# Minibinder design against DsbD

The target is thiol:disulfide interchange protein DsbD from Lipacirellulaceae.

Target sequence: MPRWILCTLTLAVAPLAAQAQAPRLLPTVQPQATHAAIAPVGTTPAAPAPLFRHASIDAAWSATQQSGRPMLVYVTSDNCFYCKKMQIETLAQPQIARGVAAMTEPAIVNASQSPEMTKLLRVRAFPTTLVISSENRVIGKIEGFVEPTEFAERVWPVLRVAAETTTQQRRIAKQ

Starting binder sequence: QEEEESFDLEEEGKRLAEKYGEEGEKIFEKIDKILRKNGASNSKFLFALLARRFLEEKGESPEDFFFDQ

Predicted complex (target, then binder):
């Protein structure tokens, strides 16, 4: 039973009854209101945030579980000239940034600050770009600096395949 | 802000044990040890990474655990 349909179910419960067709609001039943309201919907700022819009890899991972999009993980380290060069020359290219923002949940990991994460991801060079599916499989990996054209050539096909795979799995599950 | 469904490692361990019995318990013990050794017991992502690896080692489909419904 998916949790997201709970709200519709709850209304059926009220053994409230009889006497009160009158709207007897219980503060707590007041629609969970927390409602979806908490849904981030209400605050869509105009300009896109920086490319790595998630505060941590765990936040990006949670987003992949909601959206079905793969996570793009950019692994850097302190004092890394080519990591900065790639961010400026490749990842900041408008066409790259738009594609990454639209098709992935992007996260940045600094190996100097998170060595355990880097070790478990089996990253050995910097920068490294990983594409990790919503099933937590590494489906793409770029070690080192690449220019925008090569980044697109290596990354877009992987993202297309991931989208087709996710759609197919969901179709099978729902039929 | 303070109240978010936080990741609960013990709850995930219970899910593993409920679905896989003793094998699920053994998998959880391995994950728990690794995460605690690395100061990462609150990482949903690392739990998922390790659970996938260990379920696959046992010949199970990780999708059956993650998309259980």
């Amino acid at each position: 039973m998916p949790r997201w349909i709970l709200c519709t179910l709850t209304l059926a419960v009220a053994p409230l009854a009889a006497q009160a067709q009158a709207p007897r609001l219980l503060p707590t039943v007041q629609p969970q209101a927390t409602h979806a309201a908490i849904a981030p919907v209400g605050t869509t700022p105009a300009a896109p945030a920086p490319l790595f819009r998630h505060a941590s890899i765990d936040a990006a991972w949670s987003a992949t579980q909601q959206s079905g999009r793969p996570m793009l993980v950019y692994v850097t380290s302190d004092n890394c000239f080519y990591c900065k060069k790639m961010q400026i020359e490749t990842l900041a290219q408008p066409q790259i940034a738009r594609g990454v923002a639209a098709m992935t949940e992007p996260a940045i990991v600094n190996a100097s600050q998170s060595p355990e994460m880097t070790k478990l991801l089996r990253v050995r060079a910097f920068p490294t770009t990983l594409v990790i599916s919503s099933e937590n499989r590494v489906i793409g990996k770029i070690e080192g600096f690449v220019e925008p054209t090569e980044f697109a050539e290596r990354v877009w096909p992987v993202l297309r395949v991931a989208a087709e795979t996710t759609t197919q799995q969901r179709r099978i599950a729902k039929q | 802000q303070e109240e978010e469904e936080s990741f609960d490692l013990e709850e995930e361990g219970k899910r593993l044990a409920e679905k896989y019995g003793e094998e699920g318990e053994k998998i959880f013990e391995k994950i728990d040890k690794i995460l605690r050794k690395n100061g990462a017991s609150n990482s949903k992502f690392l739990f998922a990474l390790l659970a996938r690896r260990f379920l696959e080692e046992k010949g199970e489909s990780p999708e059956d655990f993650f998309f259980d419904q």

All structures and binding outcomes here come from computer predictions of the interface, not from measurement.

## Binder helices 2 and 3

Ala48Phe, in helix 3, is predicted to impair binding relative to the starting design, which remains the template. Ala48 rests against target Trp61 and Asn136, whereas the mutant cannot be placed reliably. A phenyl ring probably needs more room than this site offers.

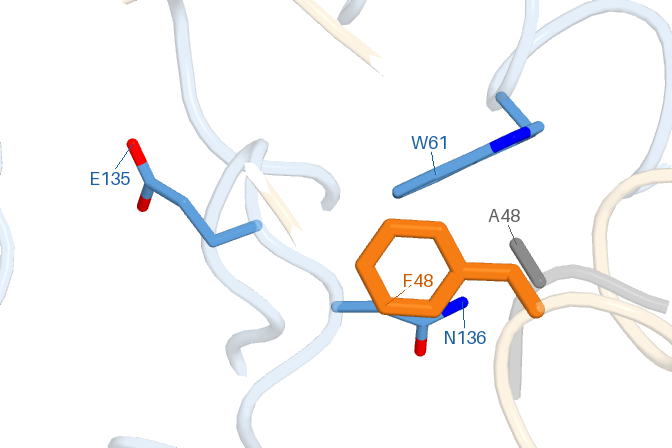
Ala48Phe overlaid on the earlier pose near target Trp61, Glu135 and Asn136, with the old side chain gray, the new one orange and target residues blue. Dashes in these pictures mark polar contacts in a single prediction; the text follows the consensus of the predictions, so the two can differ.

With Asn38Val in helix 2, predicted affinity is higher, and this candidate becomes the template. Both side chains lie against target Glu116, and elsewhere binder Glu56 loses its salt bridge to target Arg137. The contacts do not explain the gain, though valine may be easier to shield from water than an amide.

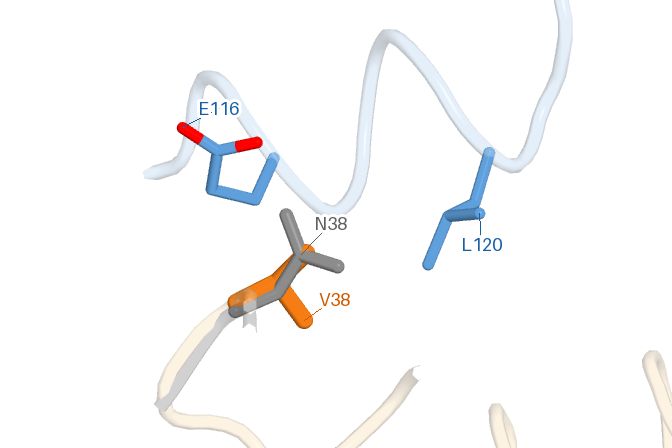
Asn38Val near target Glu116 and Leu120, with the old binder overlaid on the new pose.

Lys44Arg + Phe45Met + Phe67Tyr, spanning helices 3 and 4, is expected to reduce affinity sharply and is dropped. In the template, Lys44 touches target Trp61, Phe67 lies against target Glu135, Gln169 and Arg170, and Phe45 sits among target Ile57, Trp61, Met71, Leu121, Ile132 and Asn136. The candidate has no dependable pose. Losing the ring from that largely hydrophobic pocket is a plausible cause, but no mutation is isolated.

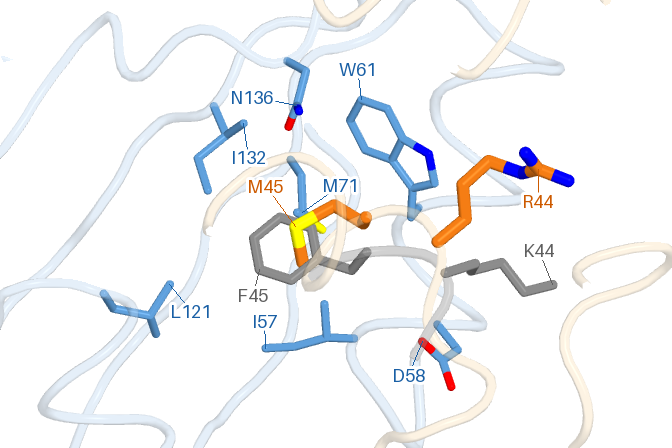
Phe45Met and Lys44Arg with target Ile57, Asp58, Trp61, Met71, Leu121, Ile132 and Asn136.

Lys44Pro, at the start of helix 3, outperforms the template in silico and replaces it. Lys44 makes a backbone hydrogen bond to target Asp58 and leans on Trp61. Proline gives up that bond but nestles against both residues. Its rigid ring is generally well tolerated in the first turn of a helix and may steady this one.

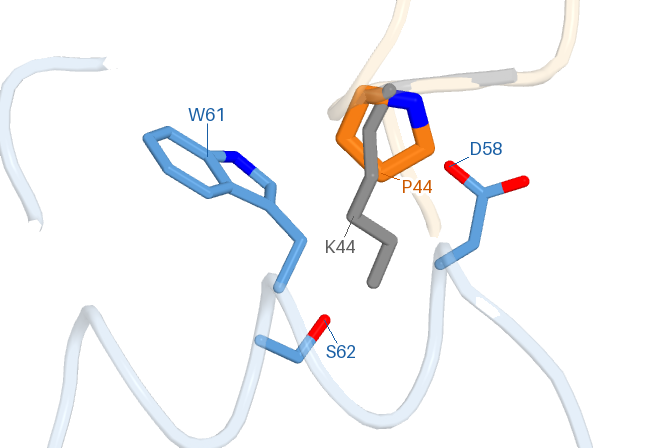
Lys44Pro beside target Asp58, Trp61 and Ser62.

Phe45Ile + Arg52Gln + Phe67Gln is computed to be highly unfavorable and is discarded. In the template, Phe45 fills its pocket, Arg52 hydrogen-bonds to the backbone of target Glu135 and lies along Arg137, and Phe67 touches target Glu135 and Gln169. The mutant's placement is uncertain. Isoleucine may fill the pocket poorly and glutamine may lack arginine's reach, but these effects cannot be separated.

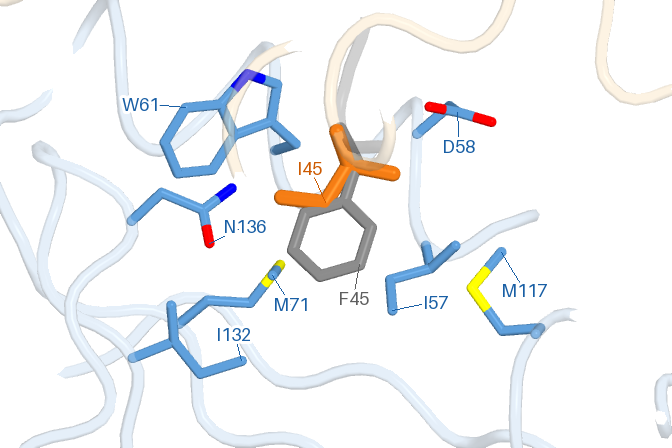
Phe45Ile overlaid on the earlier pose, among target residues including Ile57, Trp61, Met71, Met117 and Ile132.

## Binder helix 4 and the Phe45 pocket

Glu63Asp, in helix 4, leaves predicted affinity about the same, so the template stands. Glu63 only grazes target Gln169, while the shorter aspartate forms a salt bridge with target Arg137. That pairing may gain little over leaving both charges in water.

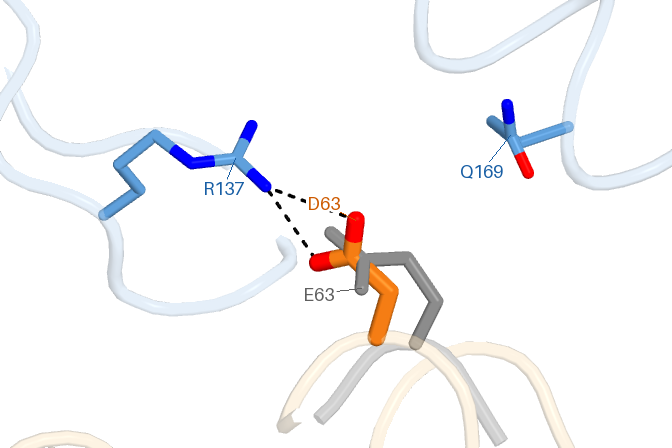
Glu63Asp with target Arg137 and Gln169.

Phe67Arg is also computed to be neutral and is not adopted. The phenyl ring lies against target Glu135 and Gln169, whereas arginine finds no lasting partner, even with an acid nearby. The ring's contacts therefore seem to contribute little.

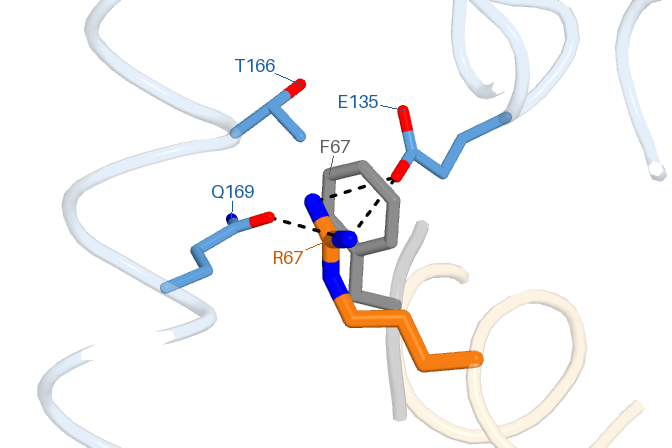
Phe67Arg near target Glu135, Thr166 and Gln169.

For Phe45Tyr + Glu63Ala + Phe67His, predicted affinity is far lower, and the template is kept. Tyr45 stays in the pocket but loses the contact with target Met117 and the backbone hydrogen bond to Asn136. Ala63 and His67 do not engage the target. Binder Ala48 also parts from target Asn136, and binder Phe66 from Glu135 and Asn136. Since single mutations at 63 and 67 are tolerated, a hydroxyl in the nonpolar pocket is the likeliest cause, though it is not tested alone.

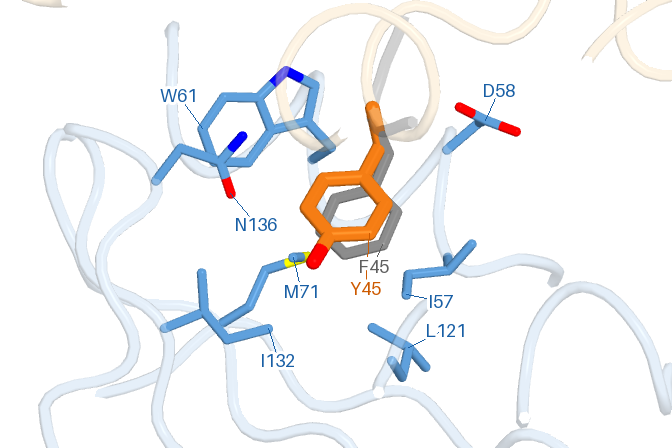
Phe45Tyr among target Ile57, Asp58, Trp61, Met71, Leu121, Ile132 and Asn136.

## Binder arginines and loops

Arg36Lys, in helix 2, makes no appreciable difference in silico and is set aside. Neither side chain holds a contact with the target, and the positive charge is preserved.

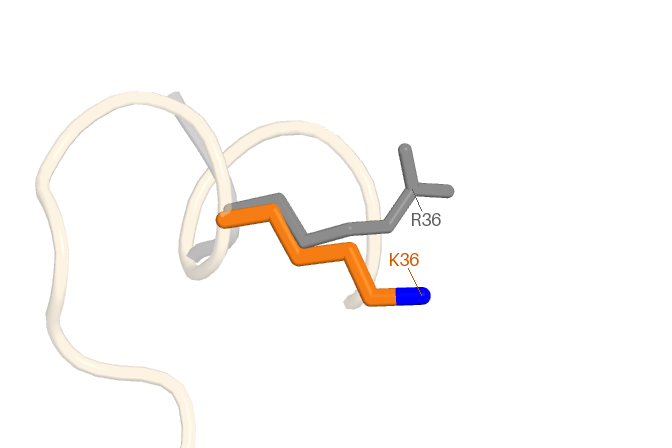
Arg36Lys, with no target residue near enough to draw.

Arg53Met, in helix 3, is predicted to impair binding severely and is rejected. Arg53 hydrogen-bonds to the backbone of target Leu120 and lies against Arg122, despite their shared charge. Methionine keeps neither contact, and binder Phe66 loses touch with target Asn136. Its side chain cannot donate a hydrogen bond, a loss that apparently outweighs any relief of repulsion.

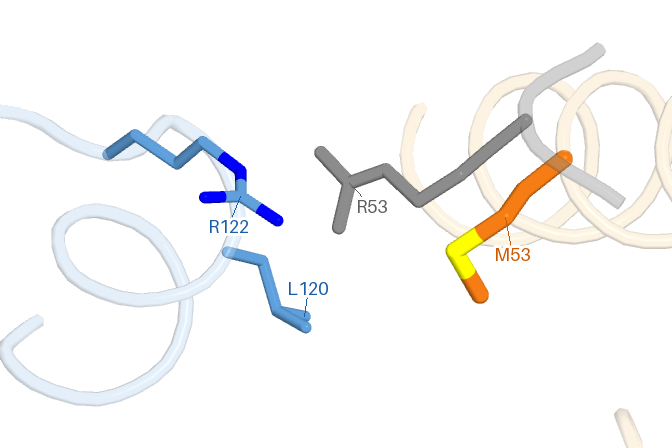
Arg53Met beside target Leu120 and Arg122.

Ala40Tyr + Glu60Leu + Asp68Ser, all in loops, is expected to enhance affinity and becomes the template. None of the original residues makes a persistent target contact. Tyr40 now reaches target Glu116 and Met117, while Leu60 and Ser68 remain unengaged. The added aromatic surface is a reasonable explanation, but removing two negative charges could also matter.

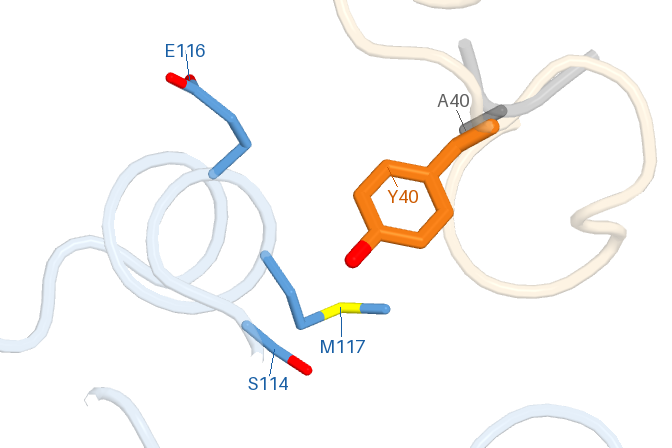
Ala40Tyr with target Ser114, Glu116 and Met117.

Ser43Arg, in the loop just before helix 3, underperforms in silico and is not carried forward. Serine's hydrogen bond to target Asp58 becomes a salt bridge. Binder Phe45 gains contact with Asp58, Arg52 bonds to the backbone of target Asn136, and Glu63 pairs with target Arg137. However, binder Val38 and Tyr40 both leave target Glu116, and Tyr40 also leaves Met117. The long side chain may shift the binder, giving up packing that is worth more than the new contacts.

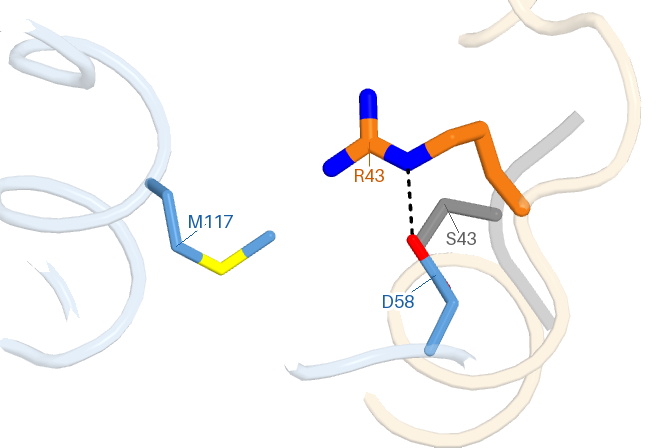
Ser43Arg near target Asp58 and Met117.

## Charged residues along binder helix 2

Predicted affinity is essentially unchanged by Lys33Glu, and the template stays. Neither residue has a stable target partner, which probably explains why reversing the charge matters so little.

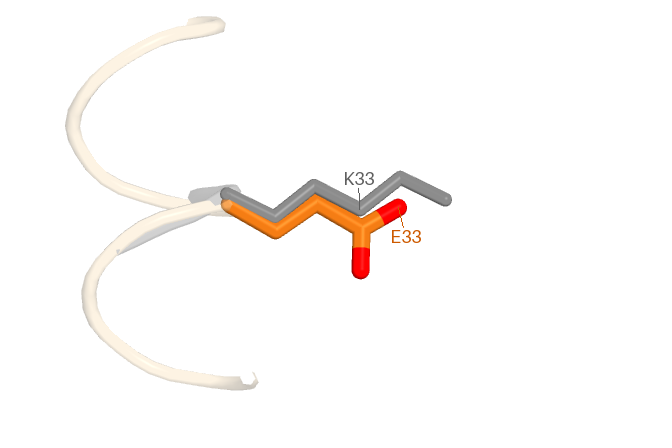
Lys33Glu, with no target residue close enough to show.

Lys26Glu likewise performs on a par with the template in silico and is not retained. Lysine and glutamate both stay clear of the target, and either suits a helix surface.

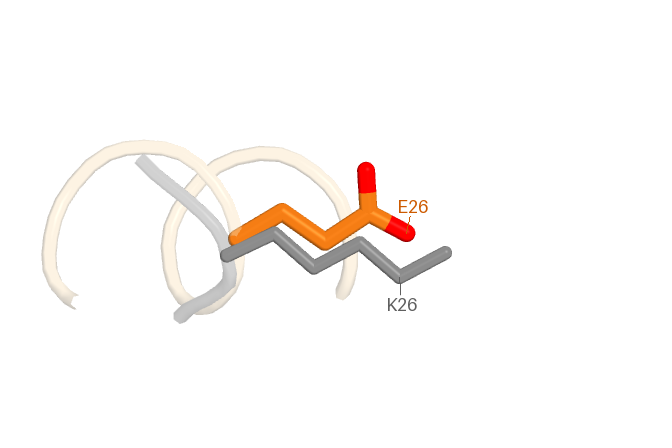
Lys26Glu, with no target residue within drawing range.

The opposite swap, Glu25Lys, is computed to be neutral and is also left out. This position makes no sustained target contact with either charge.

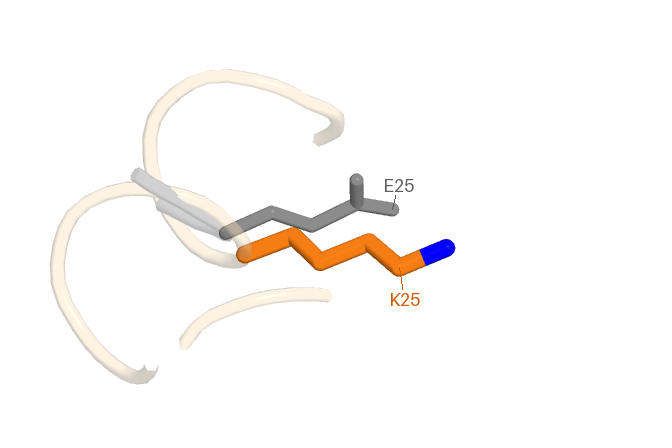
Glu25Lys, with no target residue nearby to display.

## Nonpolar side chains of binder helices 3 and 4

Leu46Glu, in helix 3, is expected to reduce affinity greatly, so the template is unchanged. Leu46 sits against target Met117 and Leu120, while the mutant yields no trustworthy pose. A carboxylate there would probably have to shed water with no partner to compensate.

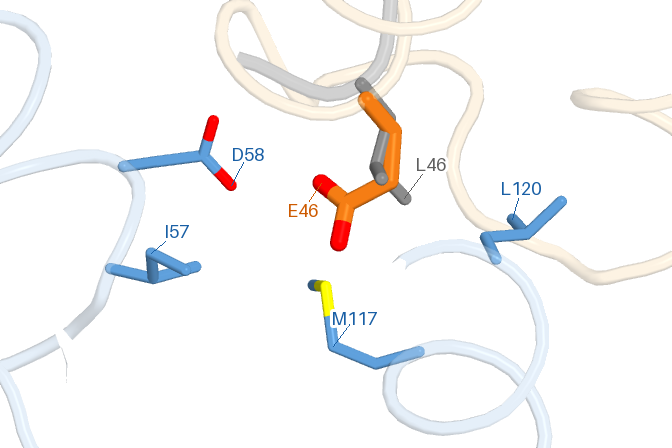
Leu46Glu overlaid on the earlier pose, with target Ile57, Asp58, Met117 and Leu120.

Phe67Ile, in helix 4, has little effect on predicted affinity and is not kept. Isoleucine retains the contact with target Gln169 but loses the one with Glu135. As with arginine, the result suggests that this position does not need a ring.

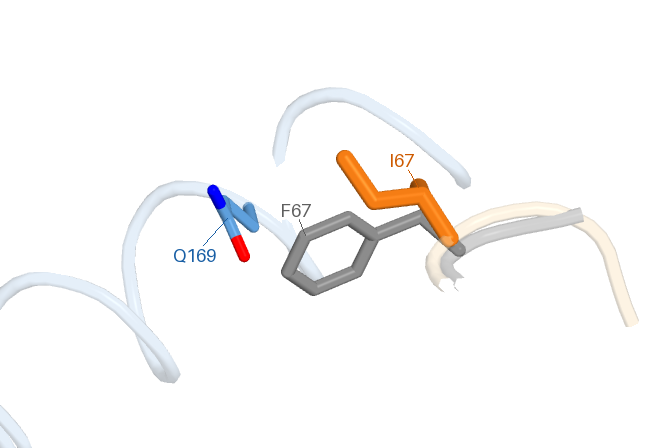
Phe67Ile near target Gln169, with the old binder overlaid on the new pose.

## What the predictions favor

The best design carries Asn38Val + Ala40Tyr + Lys44Pro + Glu60Leu + Asp68Ser. Its predicted affinity is much higher than that of the starting design, and its interface is modelled with confidence.

Final binder sequence: QEEEESFDLEEEGKRLAEKYGEEGEKIFEKIDKILRKVGYSNSPFLFALLARRFLEEKGLSPEDFFFSQ

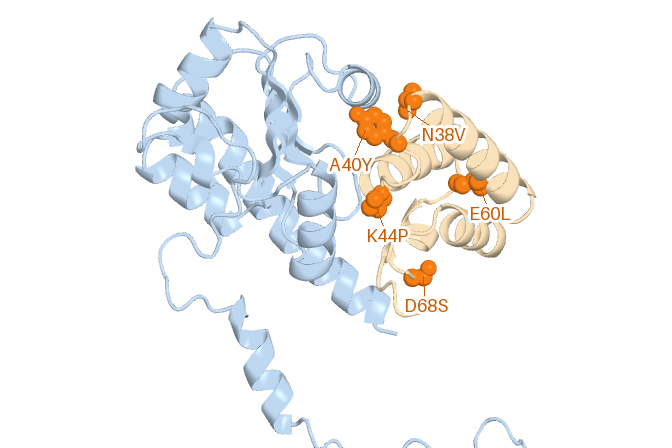
The whole final complex, with the target pale blue, the binder pale orange and side chains that differ from the start as orange spheres.

The predictions favor a nonpolar core on binder helix 3. Phe45 fills the pocket lined by target Ile57, Trp61, Met71, Met117, Leu121 and Ile132, with backbone hydrogen bonds to Asp58 and Asn136. Every candidate replacing it fares far worse in silico, although each carries other mutations. Beside it, position 46 suits a hydrophobic residue such as leucine, position 48 a small one such as alanine, and position 44 proline.

Around this core, the models favor binder Ser43 bonding to target Asp58, and binder Arg53 bonding to the backbone of target Leu120. Binder Arg52 makes a similar bond to target Glu135 but is never varied alone. Val38 is preferred to asparagine against target Glu116, and Tyr40 extends that patch to Met117, though its own contribution is not isolated. Binder positions 25, 26, 33, 36, 63 and 67 tolerate the single mutations tried.

The predictions argue against bulk at 48, an acid at 46, losing the hydrogen-bond donor at 53, and gaining a salt bridge at 43 at the expense of neighboring packing.